The starting design is a 125-residue nanobody directed at the HicA protein of Desulfolutivibrio sp. All structures and effects described here come from computational prediction and may not reflect real binding.

Target sequence: MNRKHTRTLGEIFTKPTRASIRFDDAVGLFSALGGTVTQRAGSRVAFILAGKVLVLHRPHPSPVMDKGAVEDMRVFLSLCGINP

Starting nanobody: QVQLVESGGGSVQAGGSLRLSCAASGKDFSRFTIGWFRQAPGKEREGVAALSLRSGSTYYADSVKGRFTVSLDNAKNTVYLQMNSLKPEDTALYYCAALLITDPDDIDEEFASYWGQGTQVTVSA

Here is the predicted structure of the unmutated complex.
């Protein structure tokens, strides 16, 4: 976990929910947490951590996650025991 | 954490009906998709039907379309699988699972984060 990963984690847990978090920064965070990120059919991306799975669509053309995706990721990280 | 408990399995004759229940508890349950899966002896587990608790979107495998219906009772946090016009090939152990996915236009067991224990459905000719 580096300074960028810690910032991304904090941003995911910030309320009100932000719509400025880059998808690839979330991918980097997951890798640093020891998780696996895999590409699936279409724009689907599976995030696997602590035996749990989150499936999101990679945003396009924007590089940032929408608010719903951030909220899903916040719930997912909490279920995996990850907190800021 | 999320916990899922199936019930309602049993034996029926072909052409009969059963309703399975998946009672859910836990934090943030309303953000999940509840998927029904089944596994017949000697076969891989397959997705049968799903309901997004966030959006109300549904998915049905081709083999059950028109015969099976998923629904939600919000007051009881329970998802139902109504199974009509049952056939012997519907005989299987039925599981509910919780998936954190927005659109259940196809469900894969690899996307399930939580599983129930399963309930047996047996359909005799």
């Amino acid at each position: 976990m580096n300074r960028k990963h810690t910032r991304t984690l904090g941003e995911i847990f910030t309320k009100p929910t932000r719509a400025s978090i880059r998808f690839d920064d979330a991918v980097g965070l997951f890798s640093a947490l020891g998780g696996t990120v895999t590409q699936r059919a279409g724009s689907r991306v599976a995030f696997i951590l602590a035996g749990k799975v989150l499936v999101l669509h990679r945003p396009h053309p924007s590089p940032v996650m929408d608010k719903g995706a951030v909220e899903d990721m916040r719930v997912f990280l909490s279920l995996c025991g990850i907190n800021p | 954490q999320v916990q899922l408990v199936e019930s309602g399995g049993g034996s029926v004759q072909a052409g009969g009906s059963l309703r399975l229940s998946c009672a859910a508890s836990g934090k943030d349950f309303s953000r999940f998709t509840i998927g029904w899966f089944r596994q017949a002896p000697g076969k891989e587990r397959e997705g049968v039907a799903a309901l997004s608790l966030r959006s109300g979107s549904t998915y049905y495998a081709d083999s059950v379309k028109g015969r099976f219906t998923v629904s939600l009772d919000n007051a009881k946090n329970t998802v139902y699988l109504q199974m009509n016009s049952l056939k012997p090939e519907d005989t299987a152990l039925y599981y509910c699972a919780a998936l954190l996915i927005t659109d259940p236009d196809d469900i894969d067991e690899e996307f399930a984060s939580y599983w129930g224990q399963g309930t047996q459905v047996t359909v005799s000719a």

Residues are numbered sequentially along each chain, not by an antibody scheme. The nanobody's CDR3 lies along the target's strands, pairing backbones with target V55 and reaching target R40 and R44 with acidic side chains. CDR1 rests on a helical face presenting target E71, D72, V75 and L79, and CDR2 adds a salt bridge to D72. Every edit is in the binder, and each variant is built on the best design so far, called the reference.

Problem. Binder D28 and F32 in CDR1 rest on target V75 and L79, R54 in CDR2 pairs with target D72, and L100 in CDR3 contacts target L54 and F76. In what direction, if any, would D28V/F32D/R54K/L100N move predicted binding?

Solution. Sharply downward, and no reliable pose emerges. Replacing two hydrophobic side chains with small polar ones may leave the target's nonpolar surface poorly covered, but the four edits cannot be judged separately.

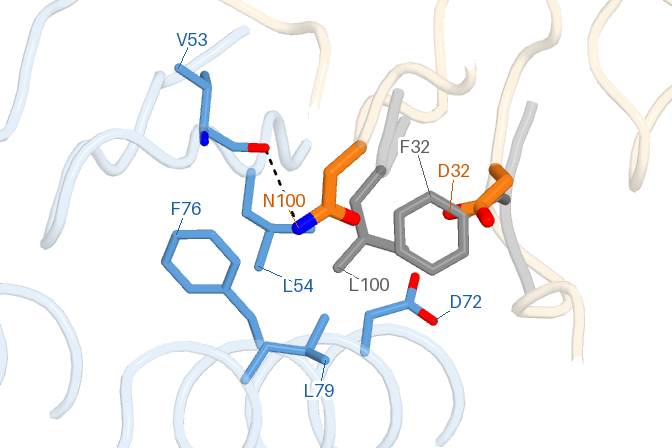
L100N and F32D near target L54, F76 and L79, with old side chains gray, new ones orange and target residues blue. Dashes in these pictures mark polar contacts in a single prediction; a bond that most other predictions lack is treated as absent in the text.

Problem. Binder I101 in CDR3 lies against target V55. Is complex formation predicted to be favoured or disfavoured by I101K?

Solution. Disfavoured. Lysine still touches V55, but binder F32 loses target L79 and binder D103 loses its backbone hydrogen bond to target R44. A flexible, positive side chain probably makes a poor partner for a valine with an arginine nearby.

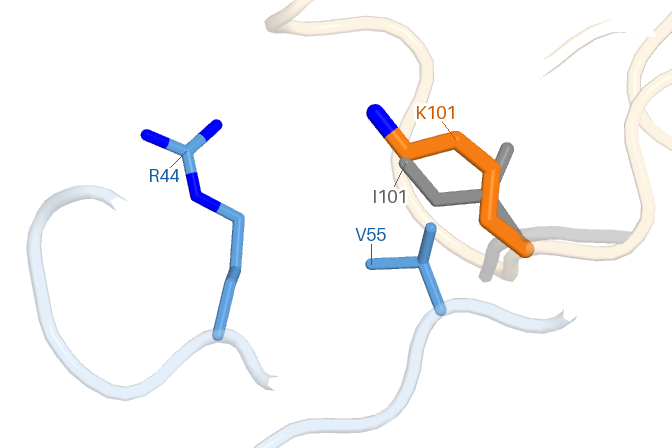
I101K with target R44 and V55.

Problem. Binder F32 sets its ring against target L79 on the helical face. Is the F32Q variant expected to bind worse than the reference?

Solution. Yes, far worse, with no dependable placement of the nanobody. An amide is presumably a poor substitute for an aromatic ring against leucine, and the ring may also help support CDR1.

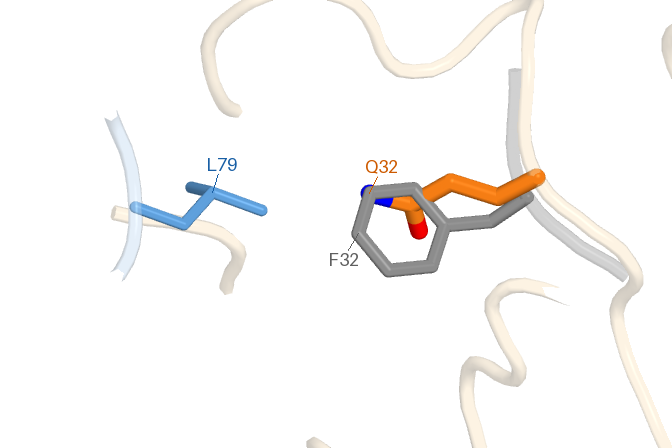
F32Q with target L79.

Problem. Binder R31 in CDR1 forms salt bridges with target E71 and D72, hydrogen bonds to the backbone of G68 and leans on E71 and V75. Which way, if at all, would R31Q shift predicted binding?

Solution. Downward. Glutamine keeps only the V75 contact. In CDR3, D106 gains a hydrogen bond to target H57, while D103 and D105 lose their bonds to target R44. Removing a positive charge from an acidic patch is a likely cost.

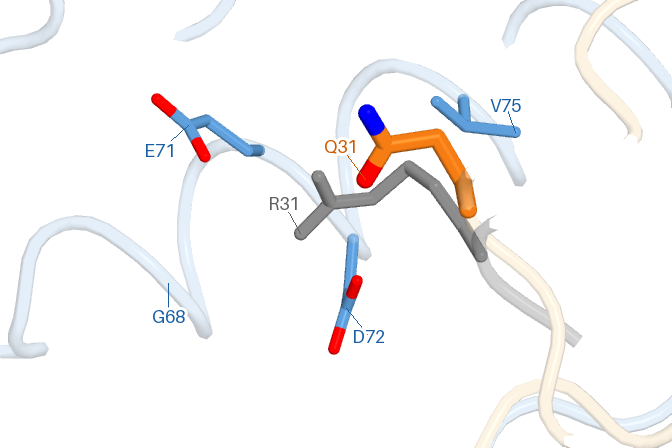
R31Q with target G68, E71, D72 and V75.

Problem. Binder D28, F32 and L100 contact target V75, L79 and the L54/F76 pair respectively, while D106 in CDR3 grazes target R44. Would D28L/F32Y/L100F/D106E favour or disfavour the modelled complex?

Solution. It disfavours it. F100 keeps leucine's contacts and adds target L79, but L28 and Y32 only brush their partners, E106 remains marginal, and binder R31 loses its bond to target G68. The extra bulk may nudge CDR1 off the helix, though no single edit can be blamed.

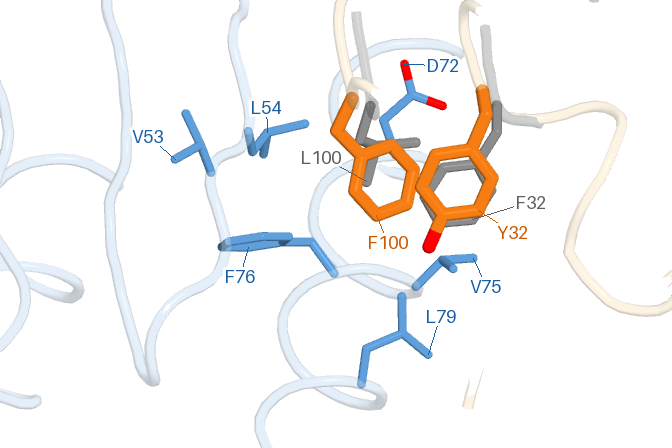
L100F and F32Y with target L54, V75, F76 and L79.

Problem. Binder R31 holds the acidic patch on the helix. In CDR3, D103 makes a backbone hydrogen bond to target R44, F111 covers target R40 and V55, and Y114 lies against target K52. Is R31N/D103E/F111M/Y114F predicted to bind worse than the reference?

Solution. No, it is about equivalent, and the reference stays. N31 keeps only V75, E103 hardly reaches R44, and binder D105 loses its salt bridge. Meanwhile M111 adds target R44, F114 adds target L79 and binder L100 adds target V75. The extra packing may offset the lost polar bonds.

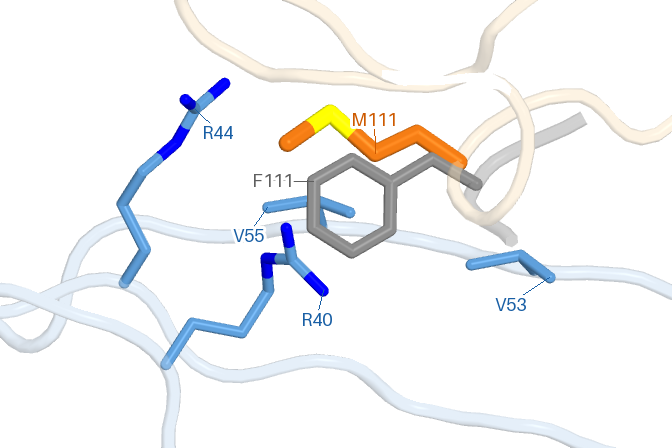
F111M with target R40, R44, V53 and V55.

Problem. Binder L100 nestles against target L54 and F76, between strand and helix, while its backbone pairs with target V55. In what direction, if any, would L100K move computed binding?

Solution. Steeply downward, with no trustworthy pose. The likely reason is the cost of placing a charge among nonpolar side chains, where it is poorly hydrated.

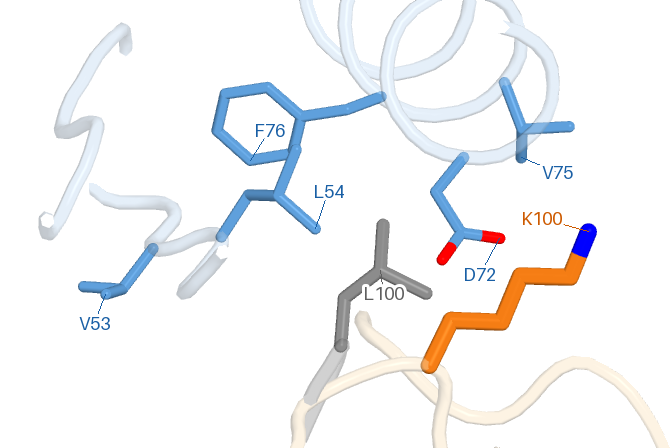
L100K with target L54, D72, V75 and F76.

Problem. Binder R31 and R54 both pair with target D72. In CDR3, T102 skims target V55 and D72, and D103 bonds to target R44. Is the predicted complex favoured or disfavoured by R31L/R54K/T102P/D103Y?

Solution. Strongly disfavoured. K54 preserves its salt bridge and P102 contacts target V55, L56 and H57, but L31 retains only V75 and Y103 just grazes H57. Lost polar bonds may contribute, as may proline, which stiffens the loop and cannot donate a backbone hydrogen bond.

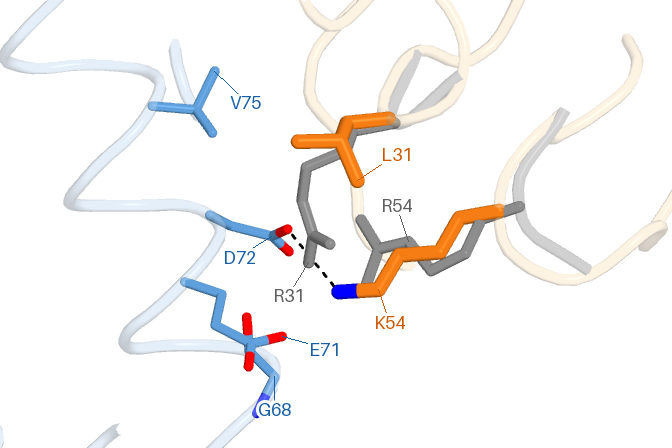
R31L and R54K with target G68, E71, D72 and V75.

Problem. Binder D105 in CDR3 forms a salt bridge with target R44. Is the D105Q variant expected to bind worse than the reference?

Solution. No, it is better, and it becomes the reference. Q105 has no consistent target contact and binder D103 lets go of R44, but binder T102 gains a hydrogen bond to the backbone of target V55. Removing one charge from a very acidic loop may let it settle more comfortably along the strand.

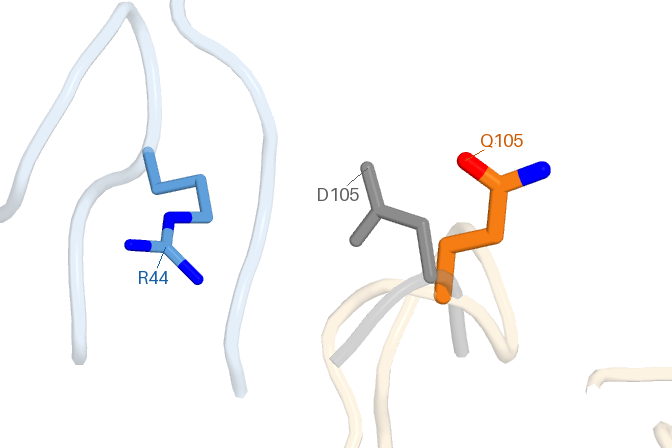
D105Q with target R44.

Problem. In the new reference, binder I101 still rests on target V55. Which way, if at all, would I101Q move predicted binding?

Solution. Far downward. Glutamine scarcely meets V55, and neighbouring T102 loses both its hydrogen bond to that residue's backbone and its contact with target H57. Together with the lysine result, this suggests that a branched, nonpolar side chain here steadies the loop against the strand.

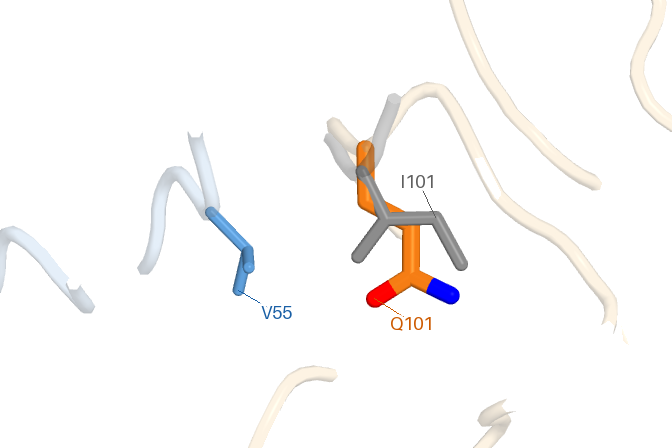
I101Q with target V55.

Problem. Binder S113, late in CDR3, touches target K52 and hydrogen bonds to the backbone of target V53. Does S113D favour or disfavour complex formation in the prediction?

Solution. It disfavours it heavily. Aspartate keeps both interactions and adds packing against V53, so the contacts do not explain the drop. No salt bridge with K52 appears, and the carboxylate may be losing water without finding a compensating partner.

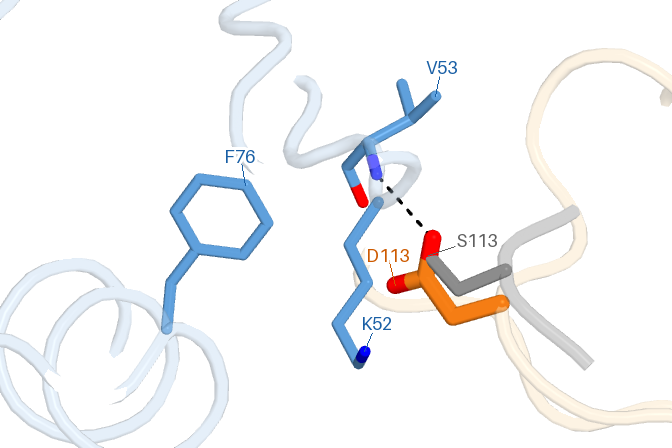
S113D with target K52, V53 and F76.

Problem. In the current reference, binder D106 lies against target R44, forms a salt bridge with it and hydrogen bonds to target H57. Is D106Q predicted to bind worse than the reference?

Solution. Yes, it is worse. Glutamine keeps the packing and hydrogen bond but gives up the salt bridge, and binder T102 trades its bond to the V55 backbone for one to H57. With position 105 already neutral, this charge probably matters for holding R44.

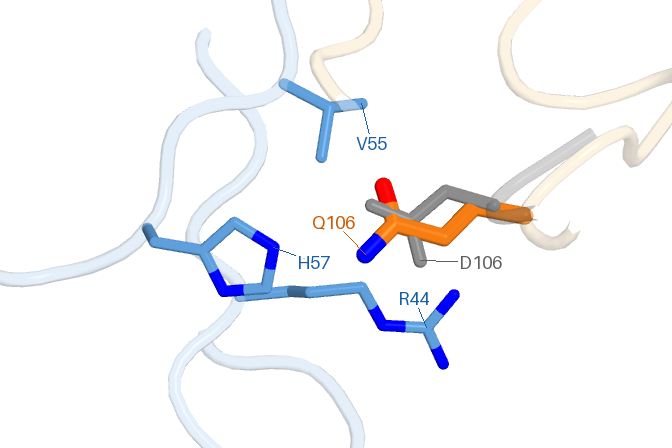
D106Q with target R44, V55 and H57.

Problem. Binder R31 engages the acidic patch, L100 contacts target L54 and F76, D106 pairs with target R44, and S113 bonds to target V53. In what direction, if any, would R31S/L100Y/D106P/S113T move predicted binding?

Solution. A long way downward, leaving no credible pose. Two charged contacts are removed as a larger ring and a proline enter CDR3, and any combination of these changes could be responsible.

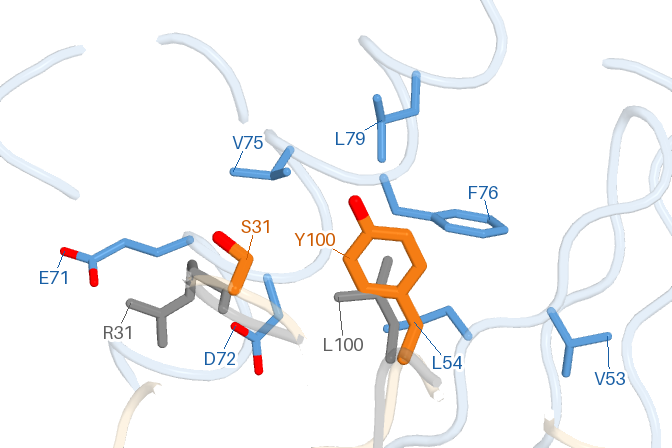
L100Y and R31S with target L54, E71, D72, V75 and F76.

Problem. Binder R54 pairs with target D72, L100 contacts target L54 and F76, F111 covers target R40, V53 and V55, and Y114 rests on target K52. Is the modelled complex favoured or disfavoured by R54Y/L100I/F111S/Y114R?

Solution. Greatly disfavoured, and the nanobody docks differently. Y54 moves to target R40 and V55, I100 sits on target D72, V75 and F76, S111 brushes the helix, and R114 finds no lasting partner. Losing the ring at 111 may help unseat CDR3, but that edit is not isolated.

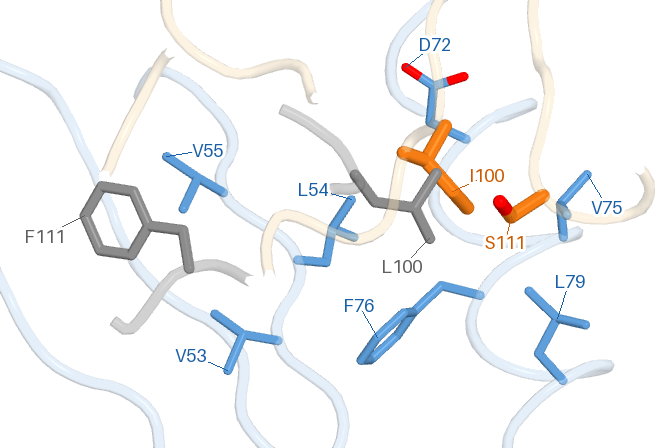
L100I and F111S with target L54, V55, V75, F76 and L79.

Problem. Binder S113 still touches target K52 and bonds to the backbone of target V53. Is the S113N variant expected to bind worse than the reference?

Solution. No, it is better, and it is carried forward. Asparagine keeps both interactions while binder Y114 slips off K52, so the contacts alone do not account for the gain. Asparagine resembles aspartate in size but is neutral and can donate hydrogen bonds, which may suit an exposed strand edge.

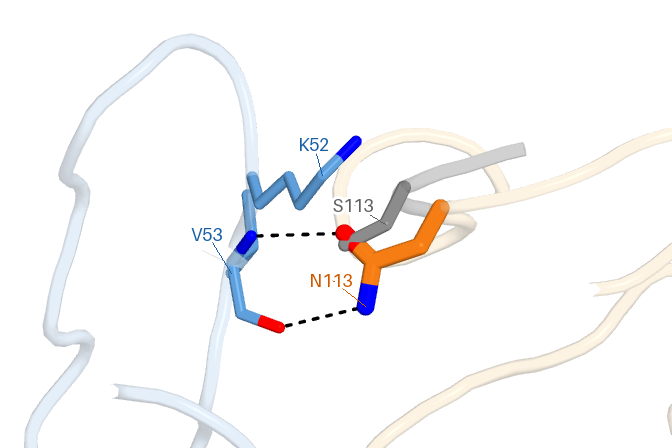
S113N with target K52 and V53.

Problem. Binder L100 contacts target L54 and F76, and I101 rests on target V55. Further along CDR3, I107 and D108 have no regular partners. Which way, if at all, would L100Q/I101V/I107L/D108E shift predicted binding?

Solution. Upward, and all four edits enter the reference. Q100 keeps the packing and backbone pairing, V101 stays on V55, L107 remains free, and E108 forms a salt bridge with target R40. Binder Y114 regains target K52, while R31 loses target V75. Glutamate's longer reach plausibly helps, though the credit cannot be divided. Position 100 evidently tolerates a neutral polar side chain in this setting.

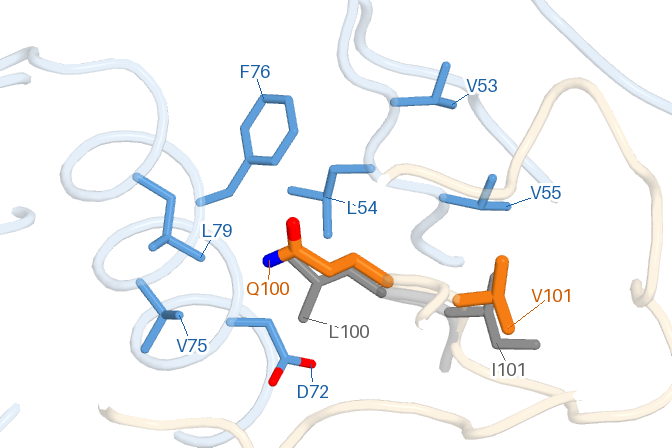
L100Q and I101V with target L54, V55 and F76.

Problem. Binder D28 touches target V75, and Q100 contacts target L54 and F76. Binder T102 now bonds to the V55 backbone and leans on target H57, to which D103 hydrogen bonds. Is the predicted complex favoured or disfavoured by D28Y/Q100W/T102R/D103Y?

Solution. Disfavoured. Y28 adds target L79, W100 adds V75 and L79, and Y103 rests on H57, but R102 leaves the strand for a salt bridge with target D66. Binder R31 regains V75 yet loses G68 and E71. New bonds from binder D106 to H57 and E108 to R44 do not make up the difference. The larger side chains may gain surface at the expense of well-placed polar bonds.

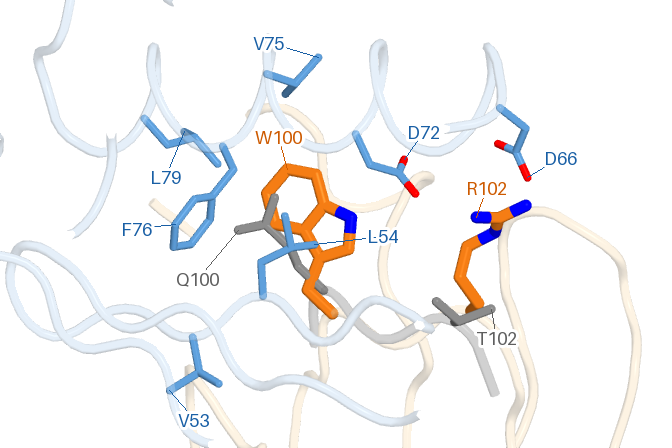
Q100W and T102R with target L54, D66, V75, F76 and L79.

The best design overall carries L100Q/I101V/D105Q/I107L/D108E/S113N, all in CDR3. It is predicted to bind far better than the starting design, with a confidently modelled interface.

Final nanobody: QVQLVESGGGSVQAGGSLRLSCAASGKDFSRFTIGWFRQAPGKEREGVAALSLRSGSTYYADSVKGRFTVSLDNAKNTVYLQMNSLKPEDTALYYCAALQVTDPQDLEEEFANYWGQGTQVTVSA

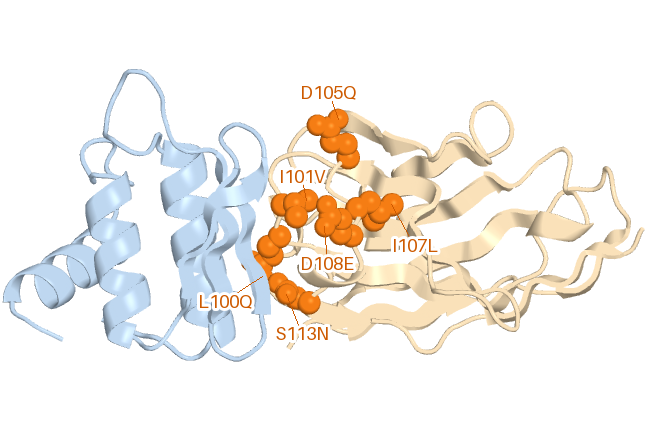
The whole final complex, with the target pale blue, the binder pale orange and side chains that differ from the start as orange spheres.

The predictions favour a binder that follows the target's strand edge, with positions 100 and 102 pairing with the V55 backbone and a neutral asparagine at 113 bonding to V53. Position 101 suits a branched, nonpolar isoleucine or valine. Position 100 accommodates a medium-sized, uncharged leucine or glutamine against target L54 and F76. Position 111 appears to want nonpolar bulk over the strands.

On the helix, the predictions favour phenylalanine at binder 32 against target L79, and the best design keeps arginines at 31 and 54 facing the E71/D72 patch. Acidic side chains at binder 106, 108 and 110 meet target R44 and R40, while 105 does better as neutral glutamine.

The edits to avoid are lysine at 100, lysine or glutamine at 101, glutamine at 31, 32 or 106, and aspartate at 113. Variants with aromatic rings at 100 also fare worse, although always alongside other edits. Across this surface, predicted binding seems to depend more on a well-seated CDR3 than on simply adding contacts.